The target was a bacterial BppU N-terminal domain-containing protein, with this sequence: MADIKNIRRGDTKKYKVHLRNEETGENIPANGTLTFTLKSDVDLADTEAELQASVTRNDDDINTPDGLLFLIVTAAETKIDIGSYFYDFQFVSDSGEVTTILPRDEDEDEGKVQILPEVTKTV

The starting design was a 68-residue minibinder: QPPKPFSEMTEEEVRAYLEAEVAADPDFDPAVDDFNIFHNLRLPDGQKVYVVIEFFQNGRFRLPRYRQ

Here is the predicted structure of the unmutated complex.
């Protein structure tokens, strides 16, 4: 993935992730927690991240059908200072195994995204 | 469902199939939304997977058609 799209400050953002078996093409249930994090400095603790939003999926979740992680980042969560941020999407499985889905390891660019200024300031 | 297992398809055929699935997603609007597909992720159990990620600008928000 060369990039994710920049985020206008105060906009709601939605992301869908699903995993497909490379041999059969079947959806693989992604049970665990997907977390999207923005940090102005990669060394910040997660409690200091300017944005962090998560979704958890398990077998009983009727809102995320087979194999889908549907992450919503609220308008309030994107209402952070304009500028450039490091980002990642990290998946932690129910067994505690950690995978960074984006940015990809083979990409030489650091994972960066811009928070762009909004014009309308209703909130 | 793919027309046959991915193991019987070329990488190009698999990508075309997954792109068609994204286009069929009722929440996805190609005028404003984007997606990526990559095949370099290995789960901790060793299973290699295709990852499909959809980036929604606003789910159901669309640019006017006359802009095209």
């Amino acid at each position: 993935m060369a990039d994710i799209k920049n985020i206008r400050r105060g906009d709601t953002k939605k992301y869908k992730v699903h995993l497909r078996n490379e041999e059969t093409g079947e959806n693989i249930p992604a049970n665990g927690t997907l977390t999207f994090t923005l940090k102005s400095d990669v060394d910040l603790a997660d409690t200091e991240a300017e944005l962090q939003a998560s979704v958890t999926r398990n077998d009983d979740d009727i809102n995320t059908p087979d194999g889908l992680l549907f992450l919503i980042v609220t308008a309030a969560e994107t209402k952070i200072d304009i500028g450039s941020y490091f980002y990642d999407f990290q998946f932690v499985s129910d067994s505690g195994e950690v995978t960074t889905i984006l940015p990809r390891d083979e990409d030489e660019d650091e994972g960066k995204v811009q928070i762009l200024p909004e014009v309308t300031k209703t909130v | 469902q793919p027309p046959k297992p991915f193991s019987e398809m070329t990488e190009e055929e698999v990508r075309a199939y997954l792109e068609a699935e994204v286009a069929a997603d009722p929440d996805f609007d190609p005028a404003v939304d984007d997606f990526n597909i990559f095949h370099n992720l290995r789960l901790p159990d060793g299973q290699k997977v295709y990852v499909v990620i959809e980036f929604f600008q606003n789910g159901r928000f669309r640019l006017p058609r006359y802009r095209q």

The site centered on the target strand running from K13 to N21. The binder's third strand lay alongside it, with Y50, V52, E54 and F56 making backbone hydrogen bonds to target R20, H18, K16 and K14. Other parts of the binder reached target I4 and K5, the target loop from E22 to G25, and the target stretch from E97 to R104.

Every structure and binding outcome here came from computation, not experiment. Each step was compared with the baseline, the best design up to that point. Residues below belong to the binder unless marked as the target's.

## Step 1: F6Y and Y17F

Loop residue F6 rested against target E22, T24 and G25 and shared a backbone hydrogen bond with target E23. Y17, in the first helix, only grazed target R20. Together, F6Y and Y17F were predicted to impair binding, so the baseline stood.

Y6 kept the backbone bond but traded target T24 for side-chain contact with target E23, while F17 remained peripheral. The added hydroxyl may have shifted the ring at position 6, though such small differences did not clearly explain the result.

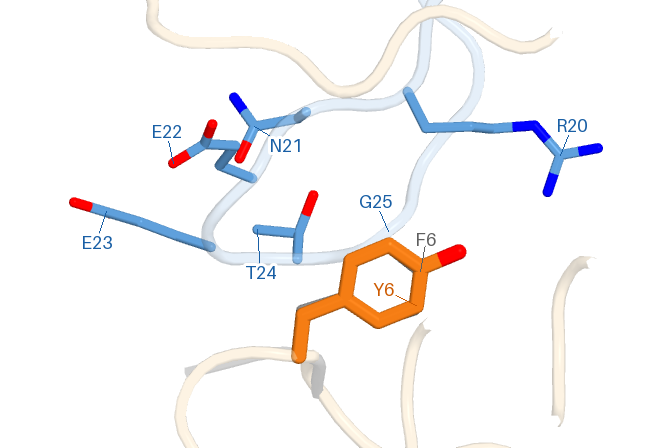
F6Y beside target R20 to G25, with the old side chain gray, the new one orange and target residues blue. Dashes in these pictures mark polar contacts in a single prediction; only those that persist from model to model count as bonds in the text.

## Step 2: V51N and G59D

V51, in the third strand, touched target L19, and loop residue G59 lay at the fringe of target K14. The combination of V51N and G59D was predicted to be strongly deleterious and was discarded.

N51 sat against target L19 and I101, D59 stayed marginal, and Q57 lost its hydrogen bond to target K13. A polar amide between hydrocarbon side chains probably gave up water without compensation. Replacing glycine may also have strained the loop.

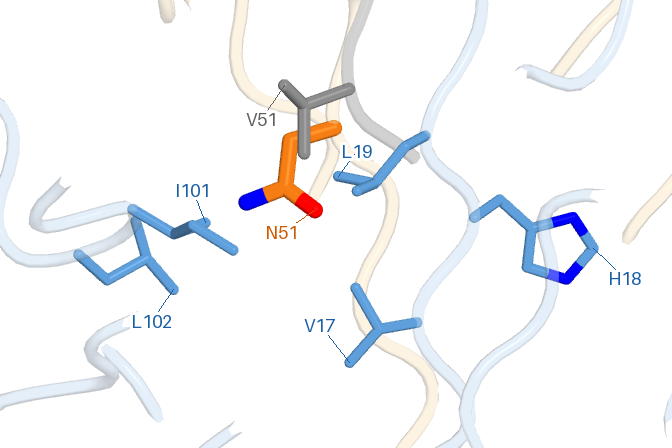
V51N near target V17, L19, I101 and L102.

## Step 3: L41Q, F55L and F56L

L41, in the second strand, contacted target T99 and I101. On the third strand, F55 lay against target I4 and Y15, and F56 against target K14 and K16. L41Q, F55L and F56L were predicted to be neutral as a set and were not adopted.

Both new leucines kept the partners of the phenylalanines, while Q41 exchanged its packing for a hydrogen bond to the backbone of target T100. Aromatic rings therefore seemed dispensable at 55 and 56, although gains and losses could have cancelled.

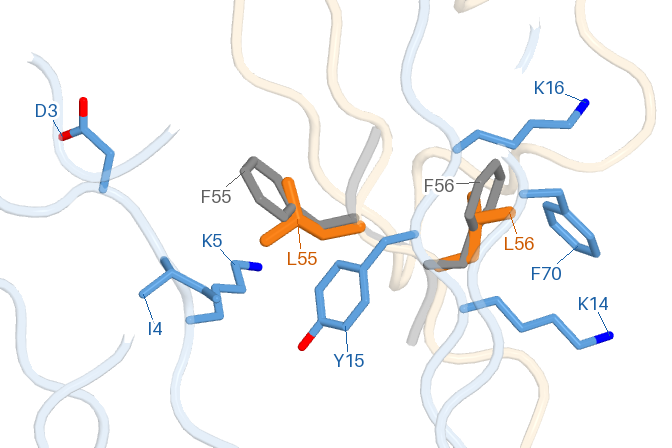
F55L and F56L near target I4, K14, Y15 and K16.

## Step 4: Y50Q and I53W

Y50 paired with the backbone of target R20 and leaned on target E22. Farther along the strand, I53 met target V17 and L102. With Y50Q and I53W, binding was predicted to be severely impaired, and the baseline was retained.

The variant could not be placed reliably on the target, so its contacts were unknown. Tryptophan may have been too bulky for the space isoleucine filled, and glutamine removed a broad packing surface.

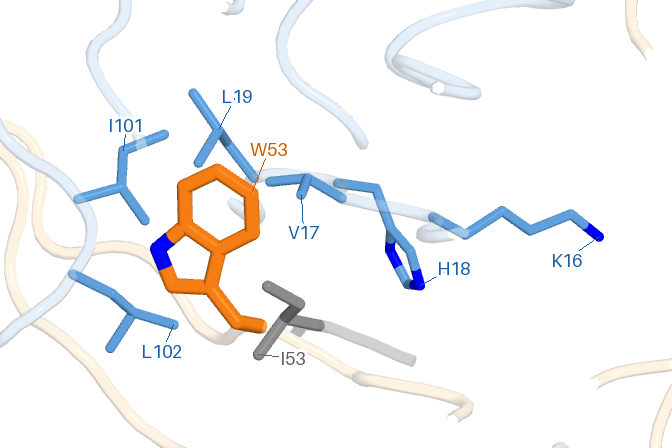
I53W near target V17, L19, I101 and L102, with the variant laid onto the earlier design's pose.

## Step 5: L18Q, D27Y and G59Q

Helix residue L18 lay against target R20, loop residue D27 formed a salt bridge with target K16, and G59 skirted target K14. L18Q, D27Y and G59Q were predicted to impair binding greatly and were dropped.

Q18 hydrogen-bonded to target R20, but Y27 found no lasting partner, and S7 lost some of its hold on target E23. The missing salt bridge was a plausible cost. Q59 remained marginal, yet its appearance here, like D59 earlier, hinted that this loop preferred glycine.

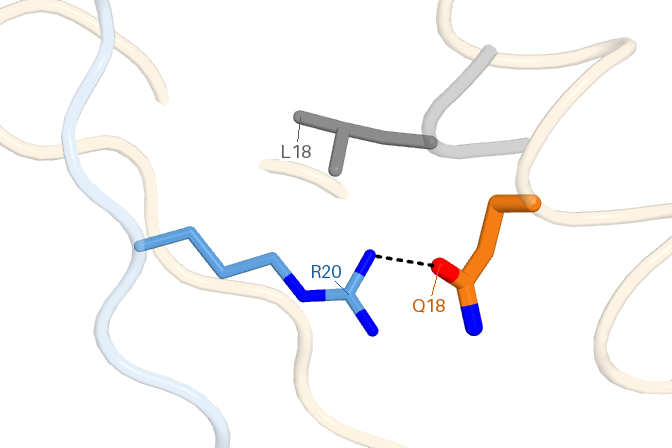
L18Q beside target R20.

## Step 6: N36D and E54K

N36, in the first strand, had no consistent partner on the target. E54 touched target K16 and paired with its backbone. N36D with E54K was predicted to be beneficial, and this variant became the baseline.

D36 formed a salt bridge with target R104. K54 kept the strand pairing, although it brought a positive charge close to target K16. R60 gained a salt bridge with target D11 while approaching the like-charged target R8. The new ion pairs may have outweighed the repulsions, but neither change was tested alone.

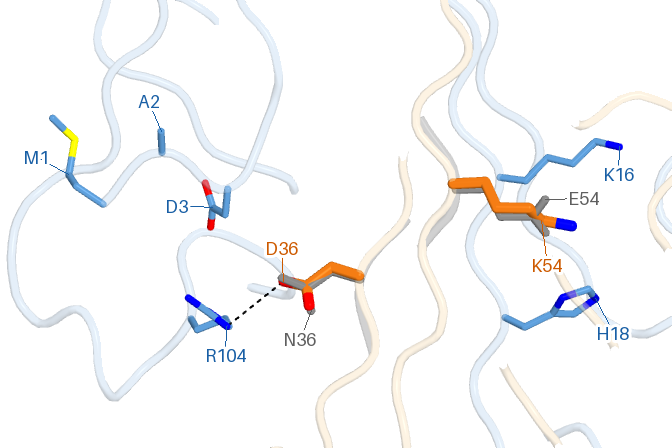
E54K and N36D with target K16, H18 and R104.

## Step 7: D34E, F35Y and Y50W

In the first strand, D34 formed a salt bridge with target K5, while F35 made no regular target contact. Y50 paired with target R20 and touched target E22. D34E, F35Y and Y50W were predicted to improve binding, and all were carried forward.

E34 preserved the salt bridge and Y35 stayed off the interface. W50 now covered the side chains of both target R20 and E22, though some other contacts lapsed, including the hydrogen bond from Q47 to target N21. Long charged side chains offer aliphatic surface to a large ring, making W50 a likely but unproven contributor.

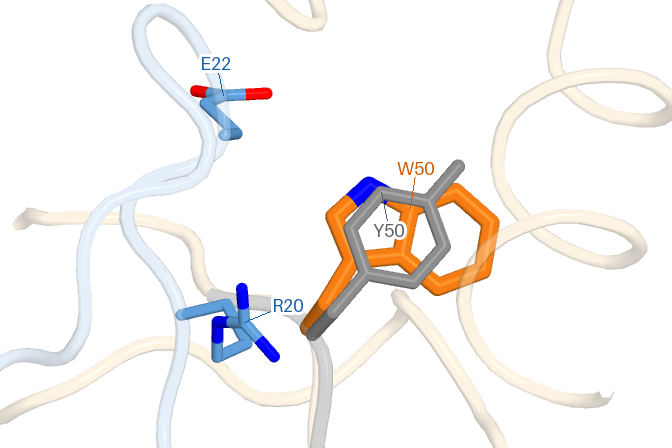
Y50W beside target R20 and E22.

## Step 8: D25Q and F38M

Loop residue D25 made a salt bridge with target K16, and F38, in the first strand, spanned target I101, L102 and R104. Introducing D25Q and F38M was predicted to be deleterious, so neither was kept.

Q25 had no stable target contact, and M38 reached target I101 and L102 but not R104. Either the lost negative charge or the lost ring against the arginine could have been responsible.

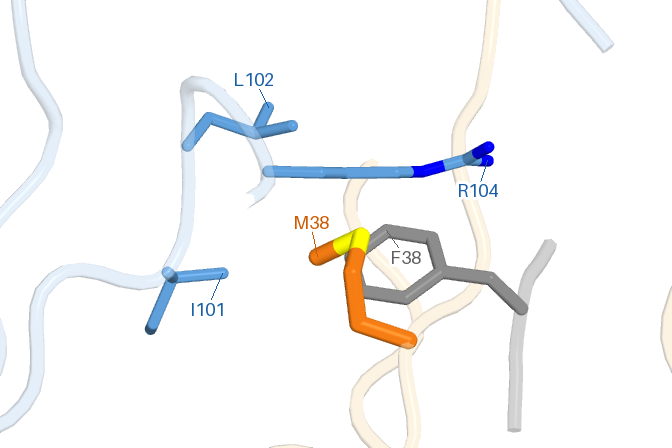
F38M near target I101, L102 and R104.

## Step 9: N40P and N58G

N40 hydrogen-bonded to target E106, and N58 touched target K14; both sat in loops. N40P and N58G were predicted to improve binding, and the baseline took on both.

P40 had no persistent target contact, G58 merely brushed target T12, and V49 gained contact with target L19. The contacts offered little explanation. Proline restricts a backbone and glycine permits unusual turns, so the loops may have settled more easily into their bound shapes.

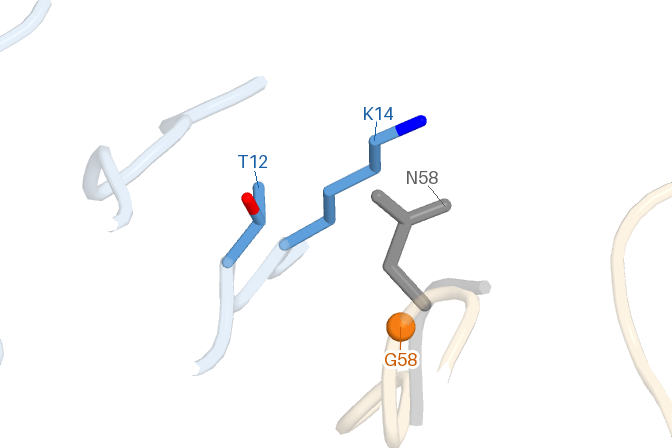
N58G near target T12 and K14.

## Step 10: F6L and Y17R

F6 lay over target T24 and G25, with its backbone bonded to target E23, and Y17 grazed target R20. The outcome of F6L with Y17R was predicted to be deleterious, leaving the baseline in place.

L6 kept the backbone bond and target G25 but lost target T24. R17 hardly reached the target, and L18 lost target R20. As in step 1, contact between position 6 and target T24 had gone, suggesting that phenylalanine fitted this loop best. However, Y17 was replaced both times too.

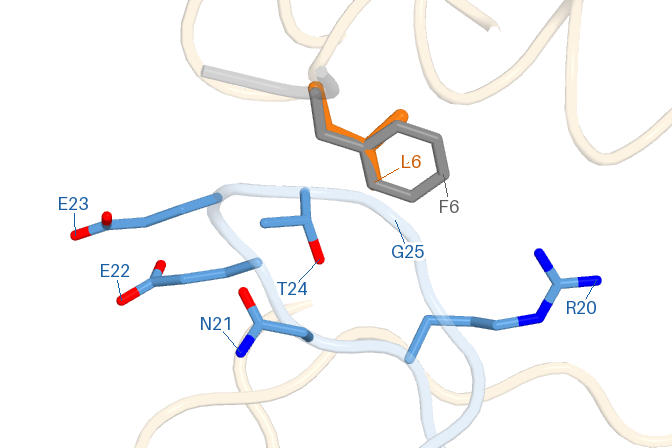
F6L beside target E22, E23, T24 and G25.

## Step 11: F38L and F55I

F38 touched target I101, L102 and R104, while F55 touched target I4, Y15 and L102. F38L and F55I were predicted to impair binding and were set aside.

L38 lost target I101, I55 traded target L102 for target A2, and E34 lost its salt bridge with target K5. Since leucine had been tolerated at 55 in step 3, a missing ring there was an unlikely sole cause. Isoleucine's branching or reduced coverage at 38 may have mattered more.

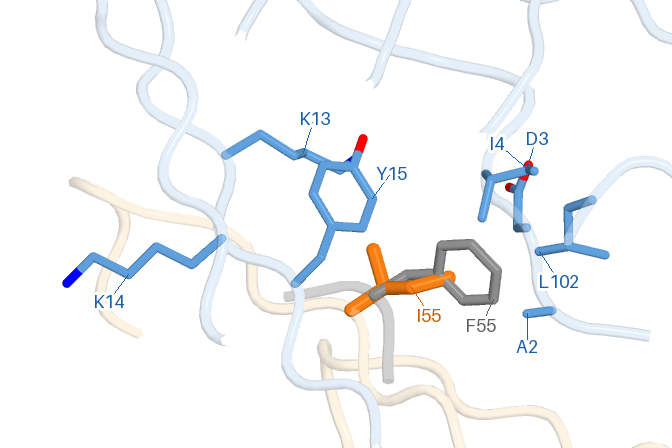
F55I near target A2, I4, Y15 and L102.

## Step 12: P5Y and H39R

P5 sat at the margin of target E23 and T24. H39, in another loop, lay against target E22 and hydrogen-bonded to it. P5Y plus H39R was predicted to be deleterious, and the baseline did not change.

Y5 reached target T24, but R39 held no target partner, and W50 lost side-chain contact with target R20. Although arginine's charge complements glutamate, its length may have been unsuitable here. Removing proline could also have loosened the loop carrying F6.

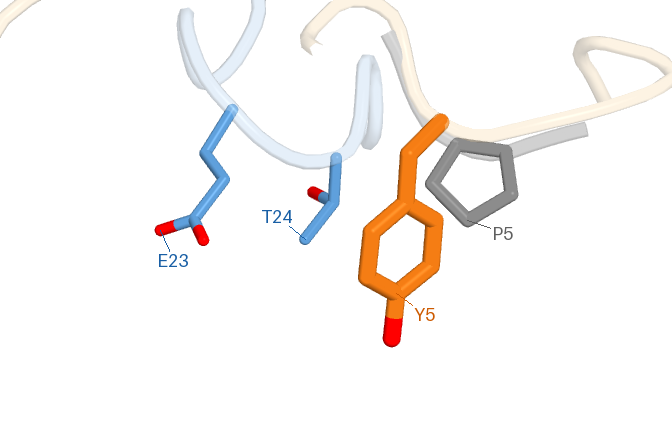
P5Y beside target E23 and T24.

## Step 13: V52E and F56W

V52 paired with the backbone of target H18. F56 covered target K14 and K16 and made backbone hydrogen bonds to target K13 and K14. V52E and F56W were predicted to impair binding sharply and were rejected.

E52 gained a salt bridge with target R20, but L18 lost that arginine, and W56 lost the bond to target K13. Glutamate favors strands less than valine does and may have drawn the arginine away from L18. Tryptophan's bulk could have disturbed the strand's end.

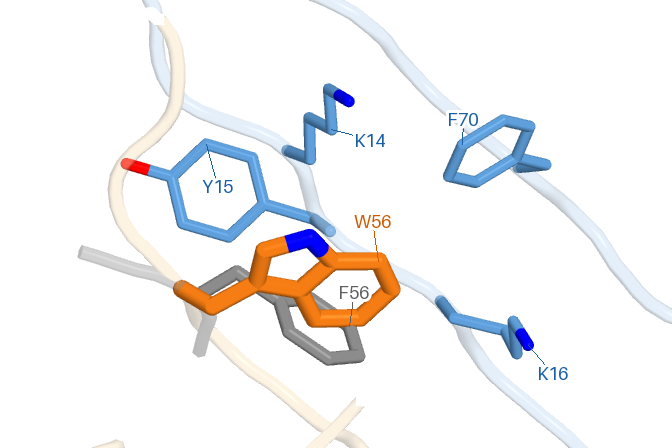
F56W near target K14, Y15 and K16.

## Step 14: H39Q, L43I and F56M

H39 both touched and hydrogen-bonded to target E22, L43 in the second strand skimmed target T99, and F56 engaged target K13, K14 and K16. H39Q, L43I and F56M were predicted to be highly deleterious, and none was retained.

Q39 kept only the hydrogen bond, I43 stayed peripheral, and M56 lost target K13. The E34 salt bridge with target K5 and W50's side-chain contact with target R20 also vanished. The latter had accompanied H39R too, suggesting that histidine helped position the tryptophan.

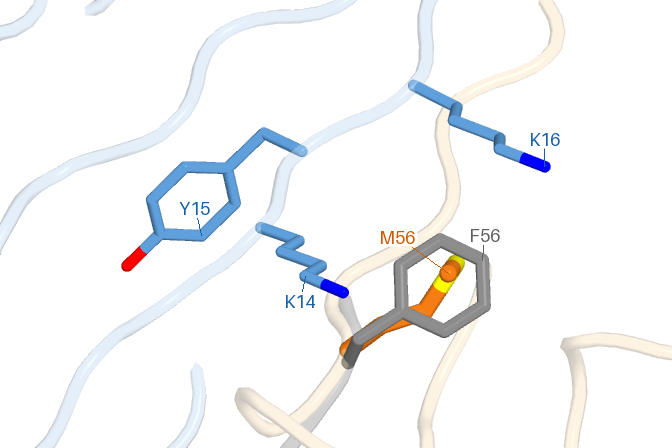
F56M near target K14, Y15 and K16.

## Step 15: S7E, D25P and F55P

Loop residue S7 hydrogen-bonded to target E23, D25 formed an ion pair with target K16, and F55 met target I4, Y15 and L102. S7E, D25P and F55P were predicted to impair binding drastically, so the baseline remained.

No dependable bound arrangement emerged. Proline lacks a backbone NH and probably distorted the pairing strand at 55. The variant also removed a salt-bridging aspartate and put an acid next to the target's acidic loop.

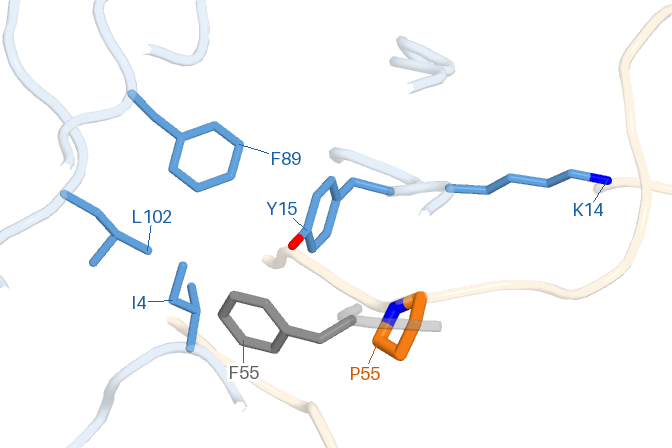
F55P with target I4, Y15, F89 and L102.

## Step 16: D36A and P44S

D36 held a salt bridge with target R104, and loop residue P44 rested against target E97. D36A with P44S was predicted to be strongly deleterious and was not taken forward.

A36 lost the salt bridge and only grazed target A2. S44 kept target E97 and added a backbone hydrogen bond to target T99. The result fitted step 6 in suggesting value for an acid at 36, though losing proline's rigidity may have contributed.

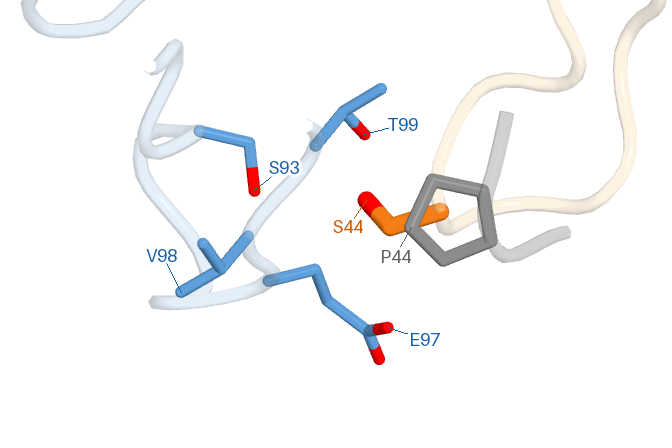
P44S near target E97, V98 and T99.

## Step 17: L18I and P44K

L18 lay against target R20, and P44 against target E97. The changes L18I and P44K were predicted to impair binding, and the baseline was kept.

I18 scarcely reached the arginine, while K44 touched target E97 and V98 without forming a salt bridge. Isoleucine suits a helix less well than leucine and branches closer to the backbone. As with S44, extra contact may not have repaid the loss of proline.

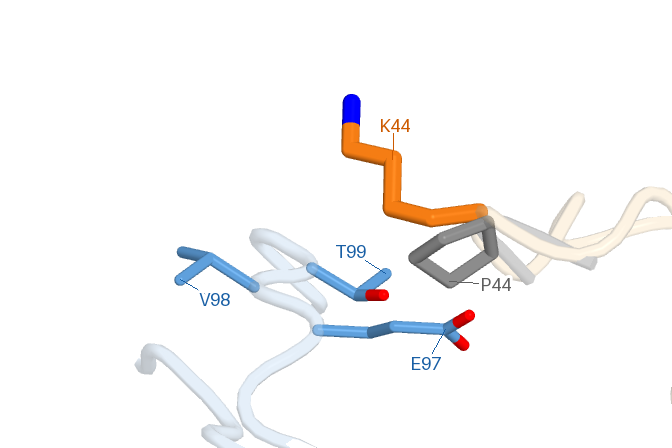
P44K near target E97, V98 and T99.

## Step 18: D36R, V49Y and K54E

D36 formed its salt bridge with target R104. On the third strand, V49 touched target L19, R20 and I28, and K54 lay against target K16. D36R, V49Y and K54E were predicted to be deleterious together and were discarded.

R36 turned to target D3 and D107, Y49 added target N21, and E54 hydrogen-bonded to target H18. Meanwhile, L18 lost target R20, F38 lost target I101, and H39 lost its bond to target E22. The new interactions apparently failed to replace the old ones, even with the like-charge pairing at 54 removed.

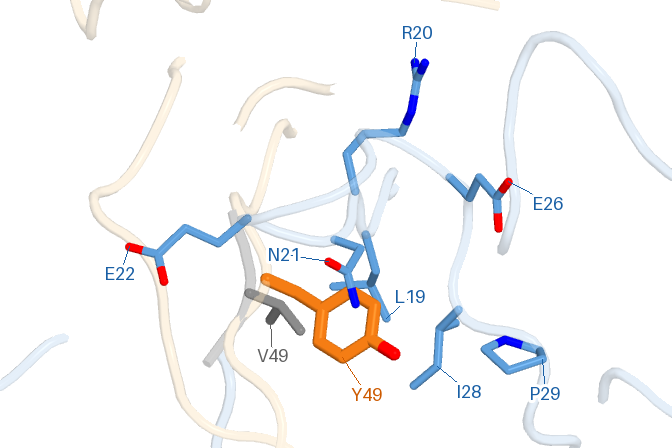
V49Y near target L19, R20, N21 and I28.

## The resulting design

The best design came from step 9 and carried D34E, F35Y, N36D, N40P, Y50W, E54K and N58G. It was predicted to bind far better than the starting design, with a confidently modelled interface.

Its sequence was: QPPKPFSEMTEEEVRAYLEAEVAADPDFDPAVDEYDIFHPLRLPDGQKVWVVIKFFQGGRFRLPRYRQ

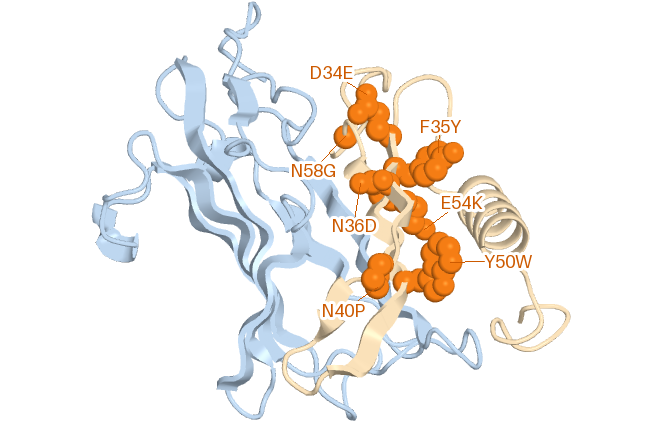
The whole final complex, with the target pale blue, the binder pale orange and side chains differing from the start as orange spheres.

## What the predictions favored

Because changes always came in groups, preferences at single positions remained inferences. The predictions favored an intact strand from 50 to 56, paired with target R20 to K14. It carried compact hydrophobic residues at 51 and 53 against target L19, V17 and L102, valine at 52, and a large aromatic at 50 over target R20 and E22. Phenylalanine suited 55 and 56, with leucine apparently tolerated.

Around that strand, they favored acids at 25 and 27 for target K16, at 34 for target K5, and at 36 for target R104. F38 covered target I101, L102 and R104, L18 met target R20, and F6, S7 and H39 held the target's E22 to G25 loop. Proline at 40 and 44 and glycine at 58 and 59 were preferred, possibly for loop shape.

The predictions argued against polar residues or added bulk at the strand's hydrophobic positions, proline within that strand, and removal of the acids facing target lysines and arginine. A new hydrogen bond or salt bridge was no guarantee of better predicted binding when established contacts were lost along the way.